The starting design was a nanobody that sat against a bacterial plasmid stabilization system protein, holding it mainly through CDR2 and CDR3.

Target sequence: MVIKYKPKFERELKTIFDFIAKDSLSRAREFRNELIAKIERTAQTPLICRKSINFDDESIRDLIFKSYVIPYAIENGAIYVLGIYKANEWQA

Starting nanobody: QVQLQESGGGLVQAGGSLRLSCAASGRTFSINSIGWFRQAPGKEREFVAAILLSFGFSKYVDSVKGRFTISRDNSKNTVYLEMNSLKPEDTAVYYCGAVVSKPISLHNPKKFDYWGQGTQVTVSS

Computed backbone of the complex, before any changes:
């Protein structure tokens, strides 16, 4: 299934990446690579993740990765990666 | 605490275009999504399109995909519905609604917290 990354996700990922990179660029790259790989695997079976707790819509799901939540929408034969946040820090 | 005002409705011939506006006022910072619904005489209010404001993600009912576009103007607290290739079947009163509650809904009218008064769209053959 085609994957489309929304600008909000890209901005939020960059913020997380930059935070990790202050300690270790290598760990920041590993985090990003592992995350992208998990998103790509999820796109193969997009309904396997639970319905997003922040949306009243069955087509919006939450992917959990380490301590982060990645909401994505299934629409028009694609997944739209909407954002990424720590579980207790969601901002709509 | 949120007021919505629709505008832009009118009479148009089939194949024509209209742009509806939904202007929000009041506690607009609390709005999570804005949706357009329509109601024809003798029918229930039905979902047309909605936008997740922070995410820029939009959803449409199948019958309007490719013809209608929902968008927002960040500086004016206004959401638009551009309606192209209009058909007589699109004739209805169009309402905008806003969701401030969580979980955020896109298409369930029972989950929308505030509504405008509606604007009539009439498409003649």
């Amino acid at each position: 299934m085609v994957i489309k990354y929304k600008p909000k996700f890209e901005r939020e990922l960059k913020t997380i990446f930059d935070f990790i990179a202050k300690d270790s660029l290598s760990r920041a790259r590993e985090f990003r690579n592992e995350l992208i790989a998990k998103i790509e695997r999820t796109a193969q079976t997009p309904l396997i993740c639970r319905k997003s707790i922040n949306f009243d819509d069955e087509s919006i799901r939450d992917l959990i990765f380490k301590s982060y939540v990645i909401p994505y929408a299934i629409e028009n034969g694609a997944i739209y990666v909407l954002g990424i946040y720590k579980a207790n820090e969601w901002q709509a | 605490q949120v007021q919505l005002q629709e505008s832009g409705g009118g009479l148009v011939q089939a194949g024509g275009s209209l742009r509806l506006s939904c202007a929000a006022s009041g506690r607009t910072f609390s709005i999570n999504s804005i949706g357009w619904f329509r109601q024809a005489p003798g029918k229930e209010r039905e979902f047309v399109a909605a936008i997740l404001l922070s995410f820029g993600f939009s959803k449409y009912v199948d019958s309007v995909k490719g013809r209608f576009t929902i968008s927002r103007d960040n500086s004016k607290n206004t959401v638009y519905l551009e309606m192209n290739s209009l058909k007589p079947e699109d004739t209805a009163v169009y309402y905008c609604g806003a969701v401030v509650s969580k979980p955020i809904s896109l298409h369930n009218p029972k989950k929308f917290d505030y509504w405008g008064q509606g604007t009539q769209v009439t498409v003649s053959s």

Residues are numbered sequentially along each chain, with no antibody scheme. All structures and binding outcomes here were computed, and none was measured in an experiment.

In CDR2, the binder's Leu52 and Phe55 rested on the target's Phe55, while Phe57 covered the target's Ala73, Glu75, Tyr80 and Leu82. In CDR3, the backbone of Ile104 hydrogen-bonded to that of the target's Asn54 and Asp56. The binder's Lys59 and framework Lys65 formed salt bridges with the target's Asp57 and Glu75, respectively. Each candidate was built on the best design so far, the incumbent, and compared with it.

Once L52I was introduced, the nanobody became a weaker binder in the prediction. Isoleucine still met the target's Phe55, but other binder residues lost their packing on the target's Asn54, Asp56 and Ala92. Moving the side-chain branch closer to the backbone may have shifted how the loops sat.

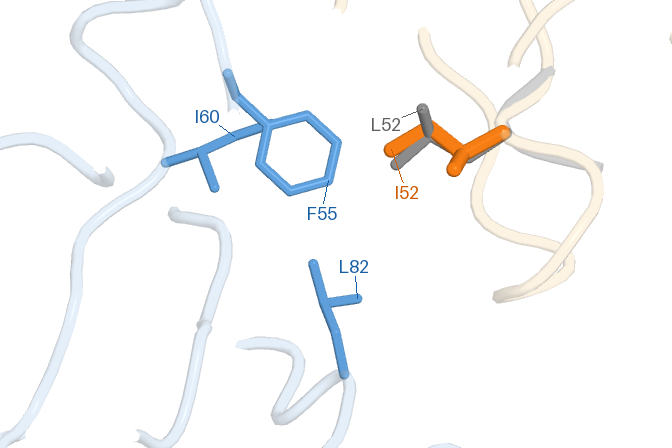
L52I beside the target's Phe55, Ile60 and Leu82, with the old side chain gray, the new one orange and target residues blue. The close-ups each come from a single predicted structure, whose polar contacts are dashed; the discussion ignores those that don't recur across predictions.

Versus the incumbent, L106W was predicted to bind far worse. The CDR3 leucine had only grazed the target's Asp57 and Ile60. Tryptophan lay against Asp57 and hydrogen-bonded to it, but contacts with the target's Asp56 and Ala92 disappeared elsewhere. The large ring probably disturbed more than it added.

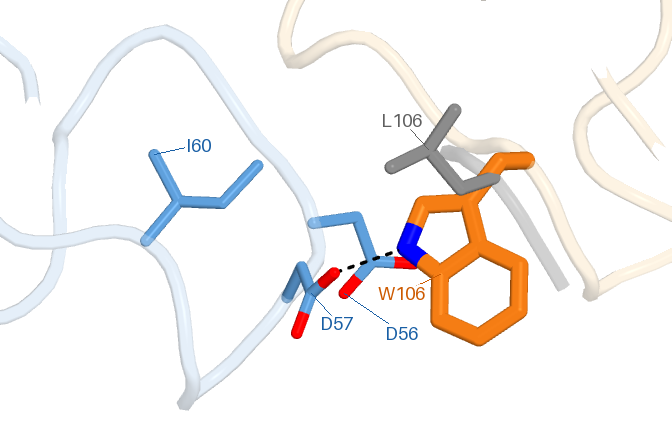
L106W with the target's Asp56, Asp57 and Ile60.

Adding F55V to the binder was expected to make binding tighter. The CDR2 phenylalanine had touched the target's Lys8, Phe55, Leu82 and Ala92. Valine kept Lys8 and Leu82 and picked up Lys6 and Trp90, while the binder's Lys102 traded packing on Trp90 for a hydrogen bond to its backbone. A compact hydrophobic group seemed to let the binder settle more comfortably. This candidate became the incumbent.

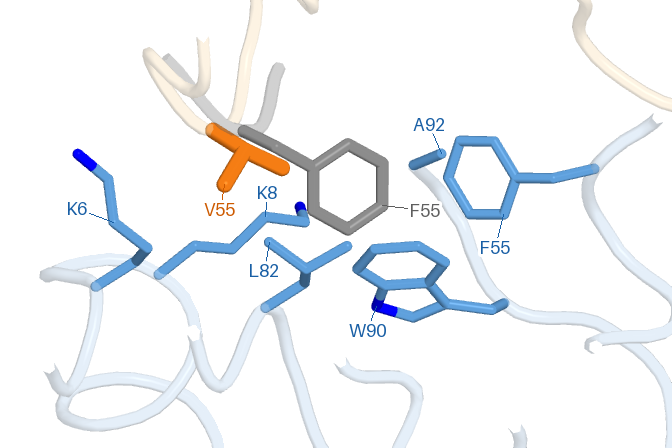
F55V among the target's Lys6, Lys8, Phe55, Leu82, Trp90 and Ala92.

Once I104M was in the sequence, predicted affinity was lower. Methionine preserved CDR3's backbone bonds to the target's Asn54 and Asp56, and extended its packing from the target's Phe55 to Asn54 and Ala92. These contacts did not explain the decline, though a flexible methionine may support a loop less well than isoleucine.

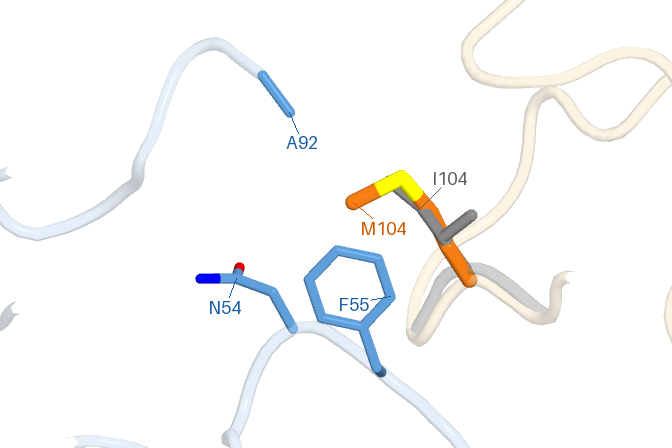
I104M with the target's Asn54, Phe55 and Ala92.

The S105T variant, as modelled, bound the target about the same. Serine and threonine alike only brushed the target's Asp56, so the extra methyl group in CDR3 apparently had little to do. The incumbent stayed.

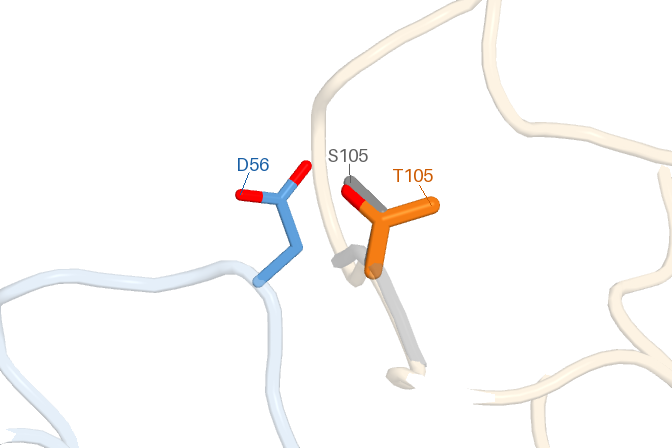
S105T next to the target's Asp56.

With S54A and K102R together, predicted binding went up. In CDR2, the serine had hydrogen-bonded to the backbone of the target's Ala92. Alanine nestled against that residue and the target's Lys8, and both it and the binder's Val55 bonded to Ala92 backbone to backbone. In CDR3, arginine kept the bond to the target's Trp90 and added a salt bridge to Glu89 and a hydrogen bond to Asn54, as its broad guanidinium group can serve several partners. Neither swap was tested alone, and both were carried forward.

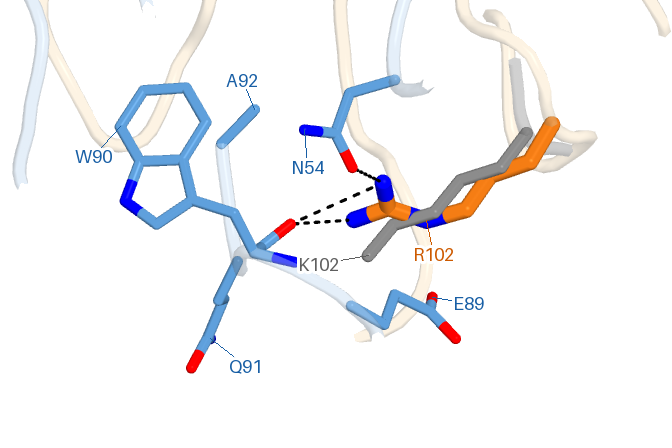
K102R with the target's Asn54, Glu89, Trp90, Gln91 and Ala92.

Once F29S, S33A and L106M were introduced, the nanobody became a tighter binder by prediction. CDR1 positions 29 and 33 had no lasting contact with the target before or after, and methionine gave up Leu106's faint touch on the target's Asp57 and Ile60. The contacts therefore offered no explanation, and no single swap could be credited. All three entered the incumbent.

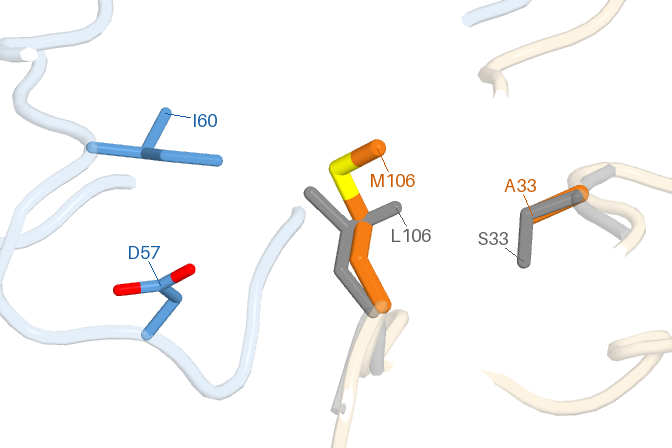
L106M and S33A, shown with the target's Asp57 and Ile60.

Versus the incumbent, the candidate with L52V and I104L was computed to bind far worse. It could not be placed reliably on the target, leaving no new contacts to read. The binder's Leu52 and Ile104 had both leaned on the target's Phe55, so shortening one and reshaping the other may have spoiled a shared hydrophobic fit.

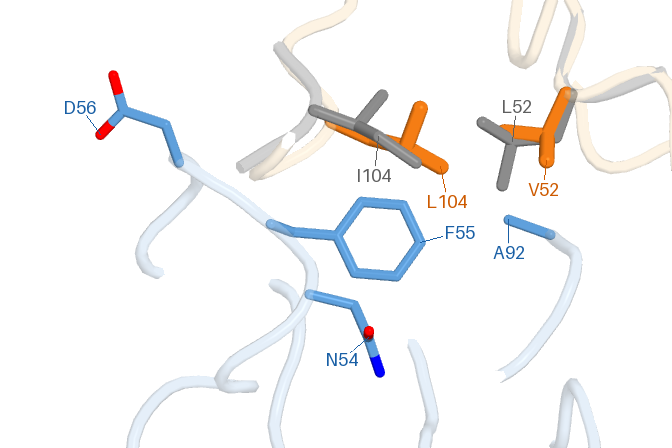
I104L and L52V laid onto the earlier design's pose, with the target's Asn54, Phe55, Asp56 and Ala92.

Adding L52D and I104W was expected to make binding much weaker. Again no trustworthy binding arrangement emerged. Aspartate put a charge where leucine had covered the target's Phe55 and Ala92, and tryptophan demanded far more room than isoleucine. Either could have been responsible.

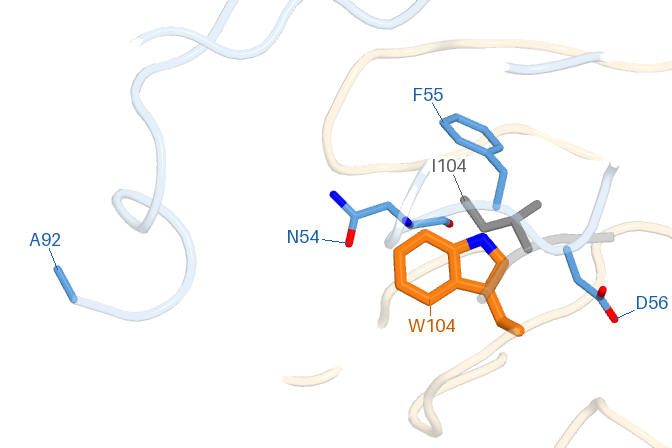
I104W with the target's Asn54, Phe55, Asp56 and Ala92.

Once K59V was in the sequence, predicted affinity was far lower. The CDR2 lysine had formed a salt bridge with the target's Asp57 and lain along Glu75, whereas the valine variant found no convincing placement. Valine has neither the reach nor the charge for those acidic residues, which suggested that the lysine was an anchor.

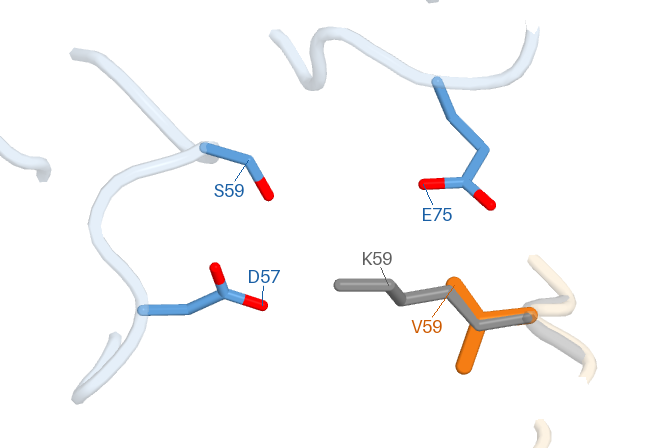
K59V laid onto the earlier design's pose, with the target's Asp57, Ser59 and Glu75.

The V55Y variant bound the target far worse in the model. Tyrosine reached the target's Phe55 and hydrogen-bonded to Trp90, but it gave up valine's contact with Lys6. The binder's residues 54 and 55 also lost their backbone bonds to the target's Ala92. As with the original phenylalanine, a ring seemed too bulky here.

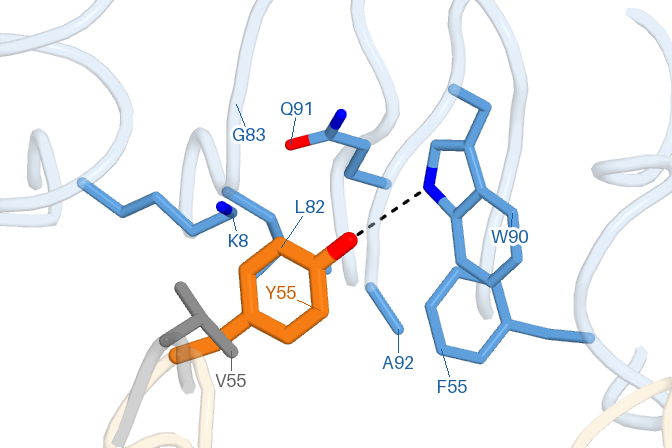
V55Y among the target's Lys8, Phe55, Leu82, Trp90 and Ala92.

With R102Y and H107N, both in CDR3, computed binding went down sharply. The nanobody adopted a different pose, in which Tyr102 met the target's Lys8, Glu12, Pro71 and Tyr85 in place of arginine's partners Asn54, Glu89 and Trp90. Asn107 lost histidine's light touch on the target's Asp56 and Asp57. Losing the arginine's polar network was a plausible cause, though the swaps were not separated.

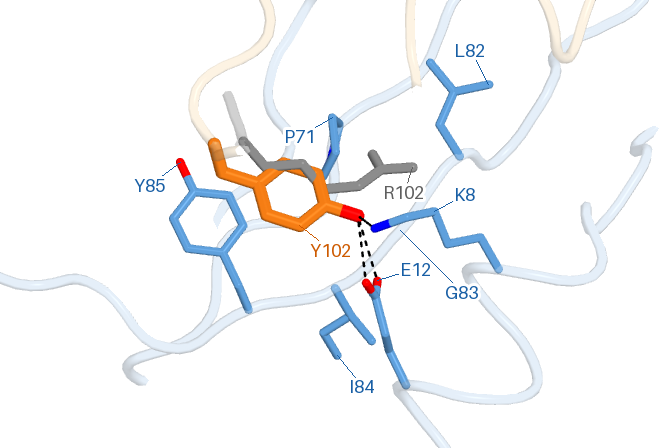
R102Y with the old binder laid onto the new pose, near the target's Lys8, Glu12, Pro71 and Tyr85.

Once L52I was introduced again, now into the updated incumbent, the nanobody became a weaker predicted binder. Isoleucine held the target's Phe55 but lost leucine's contact with Ala92, and the binder's Val55 lost its backbone bond there. The same result in two backgrounds suggested that leucine's shape mattered as well as its hydrophobicity.

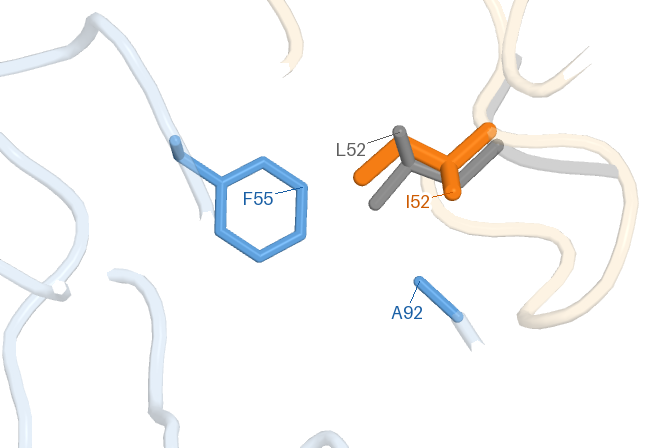
L52I with the target's Phe55 and Ala92.

Versus the incumbent, L53I with R102L was predicted to bind far worse. CDR2 position 53 skimmed the target's Ala92 with either side chain. Leu102, however, could form neither the salt bridge to the target's Glu89 nor the hydrogen bonds to Asn54 and Trp90. That loss was the likelier cause, although R102L was not tried alone.

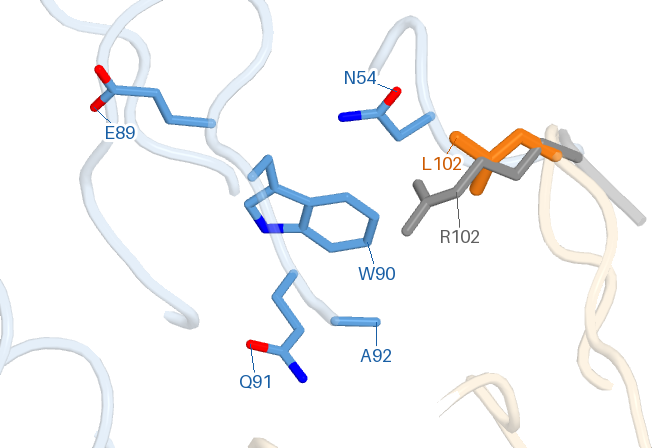
R102L with the target's Asn54, Glu89, Trp90, Gln91 and Ala92.

Adding V55A was expected to make binding much weaker. Alanine retained the contact with the target's Lys8 and the backbone bond to Ala92, but no longer packed against Lys6, Leu82 or Ala92. The binder's Ala54 also lost its backbone bond. Alanine apparently underfilled a space that the rings overfilled.

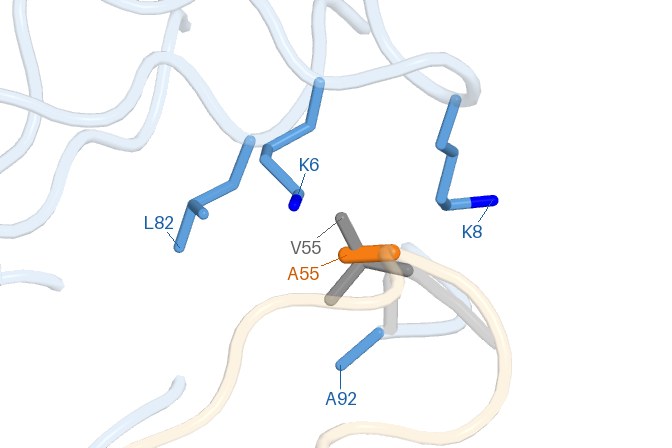
V55A with the target's Lys6, Lys8, Leu82 and Ala92.

Once L53I and V55Y were in the sequence, predicted affinity was lower. Ile53 made no lasting contact. Tyrosine again hydrogen-bonded to the target's Trp90 while the backbone bonds to Ala92 vanished, and the binder's Arg102 let go of the target's Asn54. The decline was milder than with V55Y alone, for reasons the contacts did not reveal.

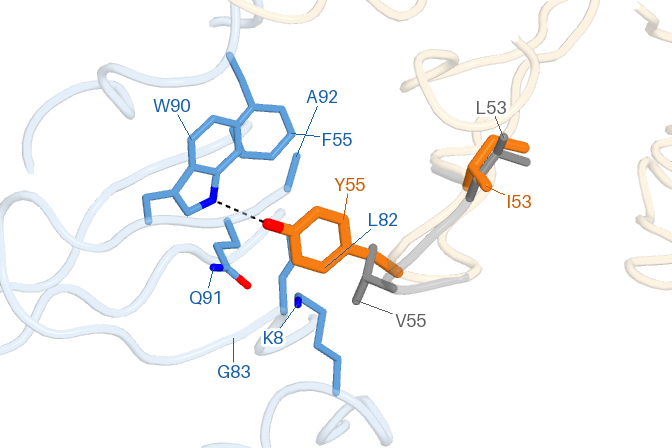
V55Y and L53I, shown with the target's Lys8, Phe55, Leu82, Trp90 and Ala92.

The variant carrying L52F and G56S was modelled as binding the target far worse. Phe52 kept the target's Phe55 but exchanged Ala92 for Trp90, while Ser56 preserved glycine's backbone bond to the target's Lys6. The binder's Ala54 and Val55 both lost their backbone bonds to Ala92. The larger ring or the loss of glycine's flexibility could have distorted CDR2.

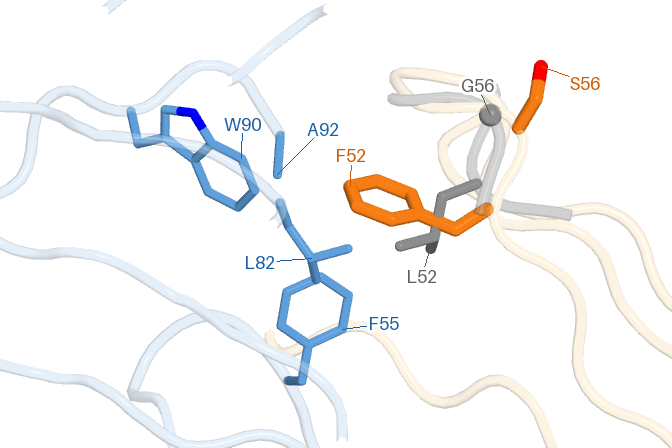
L52F and G56S with the target's Phe55, Leu82, Trp90 and Ala92.

The best design overall carried F29S, S33A, S54A, F55V, K102R and L106M. It had a confidently modelled interface and was predicted to bind far better than the start.

Final nanobody: QVQLQESGGGLVQAGGSLRLSCAASGRTSSINAIGWFRQAPGKEREFVAAILLAVGFSKYVDSVKGRFTISRDNSKNTVYLEMNSLKPEDTAVYYCGAVVSRPISMHNPKKFDYWGQGTQVTVSS

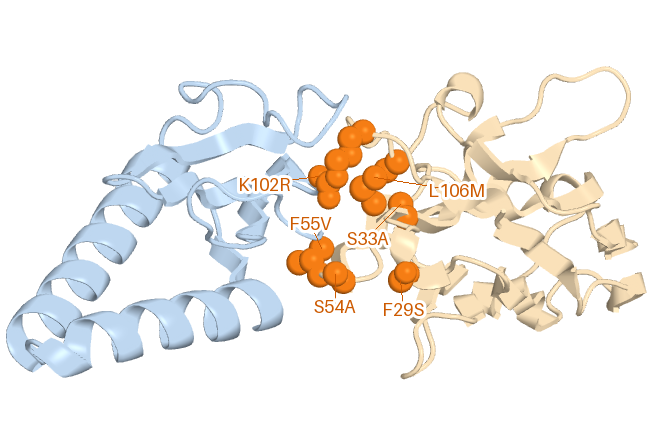
The whole final complex, with the target pale blue, the binder pale orange and side chains that differ from the start as orange spheres.

For this target, the predictions favored closely fitted hydrophobic side chains flanked by positive charges. They preferred leucine at binder position 52 and isoleucine at 104, both against the target's Phe55, and a medium-sized valine at 55, against the target's Lys6, Lys8, Leu82 and Ala92. The best design paired that valine with a small alanine at 54, both bonding to the backbone of the target's Ala92, and retained Gly56 and Phe57.

Around this core, the predictions favored the binder's Lys59 facing the target's Asp57, and Arg102 engaging the target's Glu89, Asn54 and Trp90. The binder's Lys65 and Lys111 also formed salt bridges, with the target's Glu75 and Asp56 respectively, but were never varied. The predictions argued against rings or alanine at binder position 55, tryptophan at 106, reshaping 52 or 104, and removing the charge at 59 or 102. New contacts were not enough on their own, especially when they came at the cost of the backbone bonds to the target's Ala92.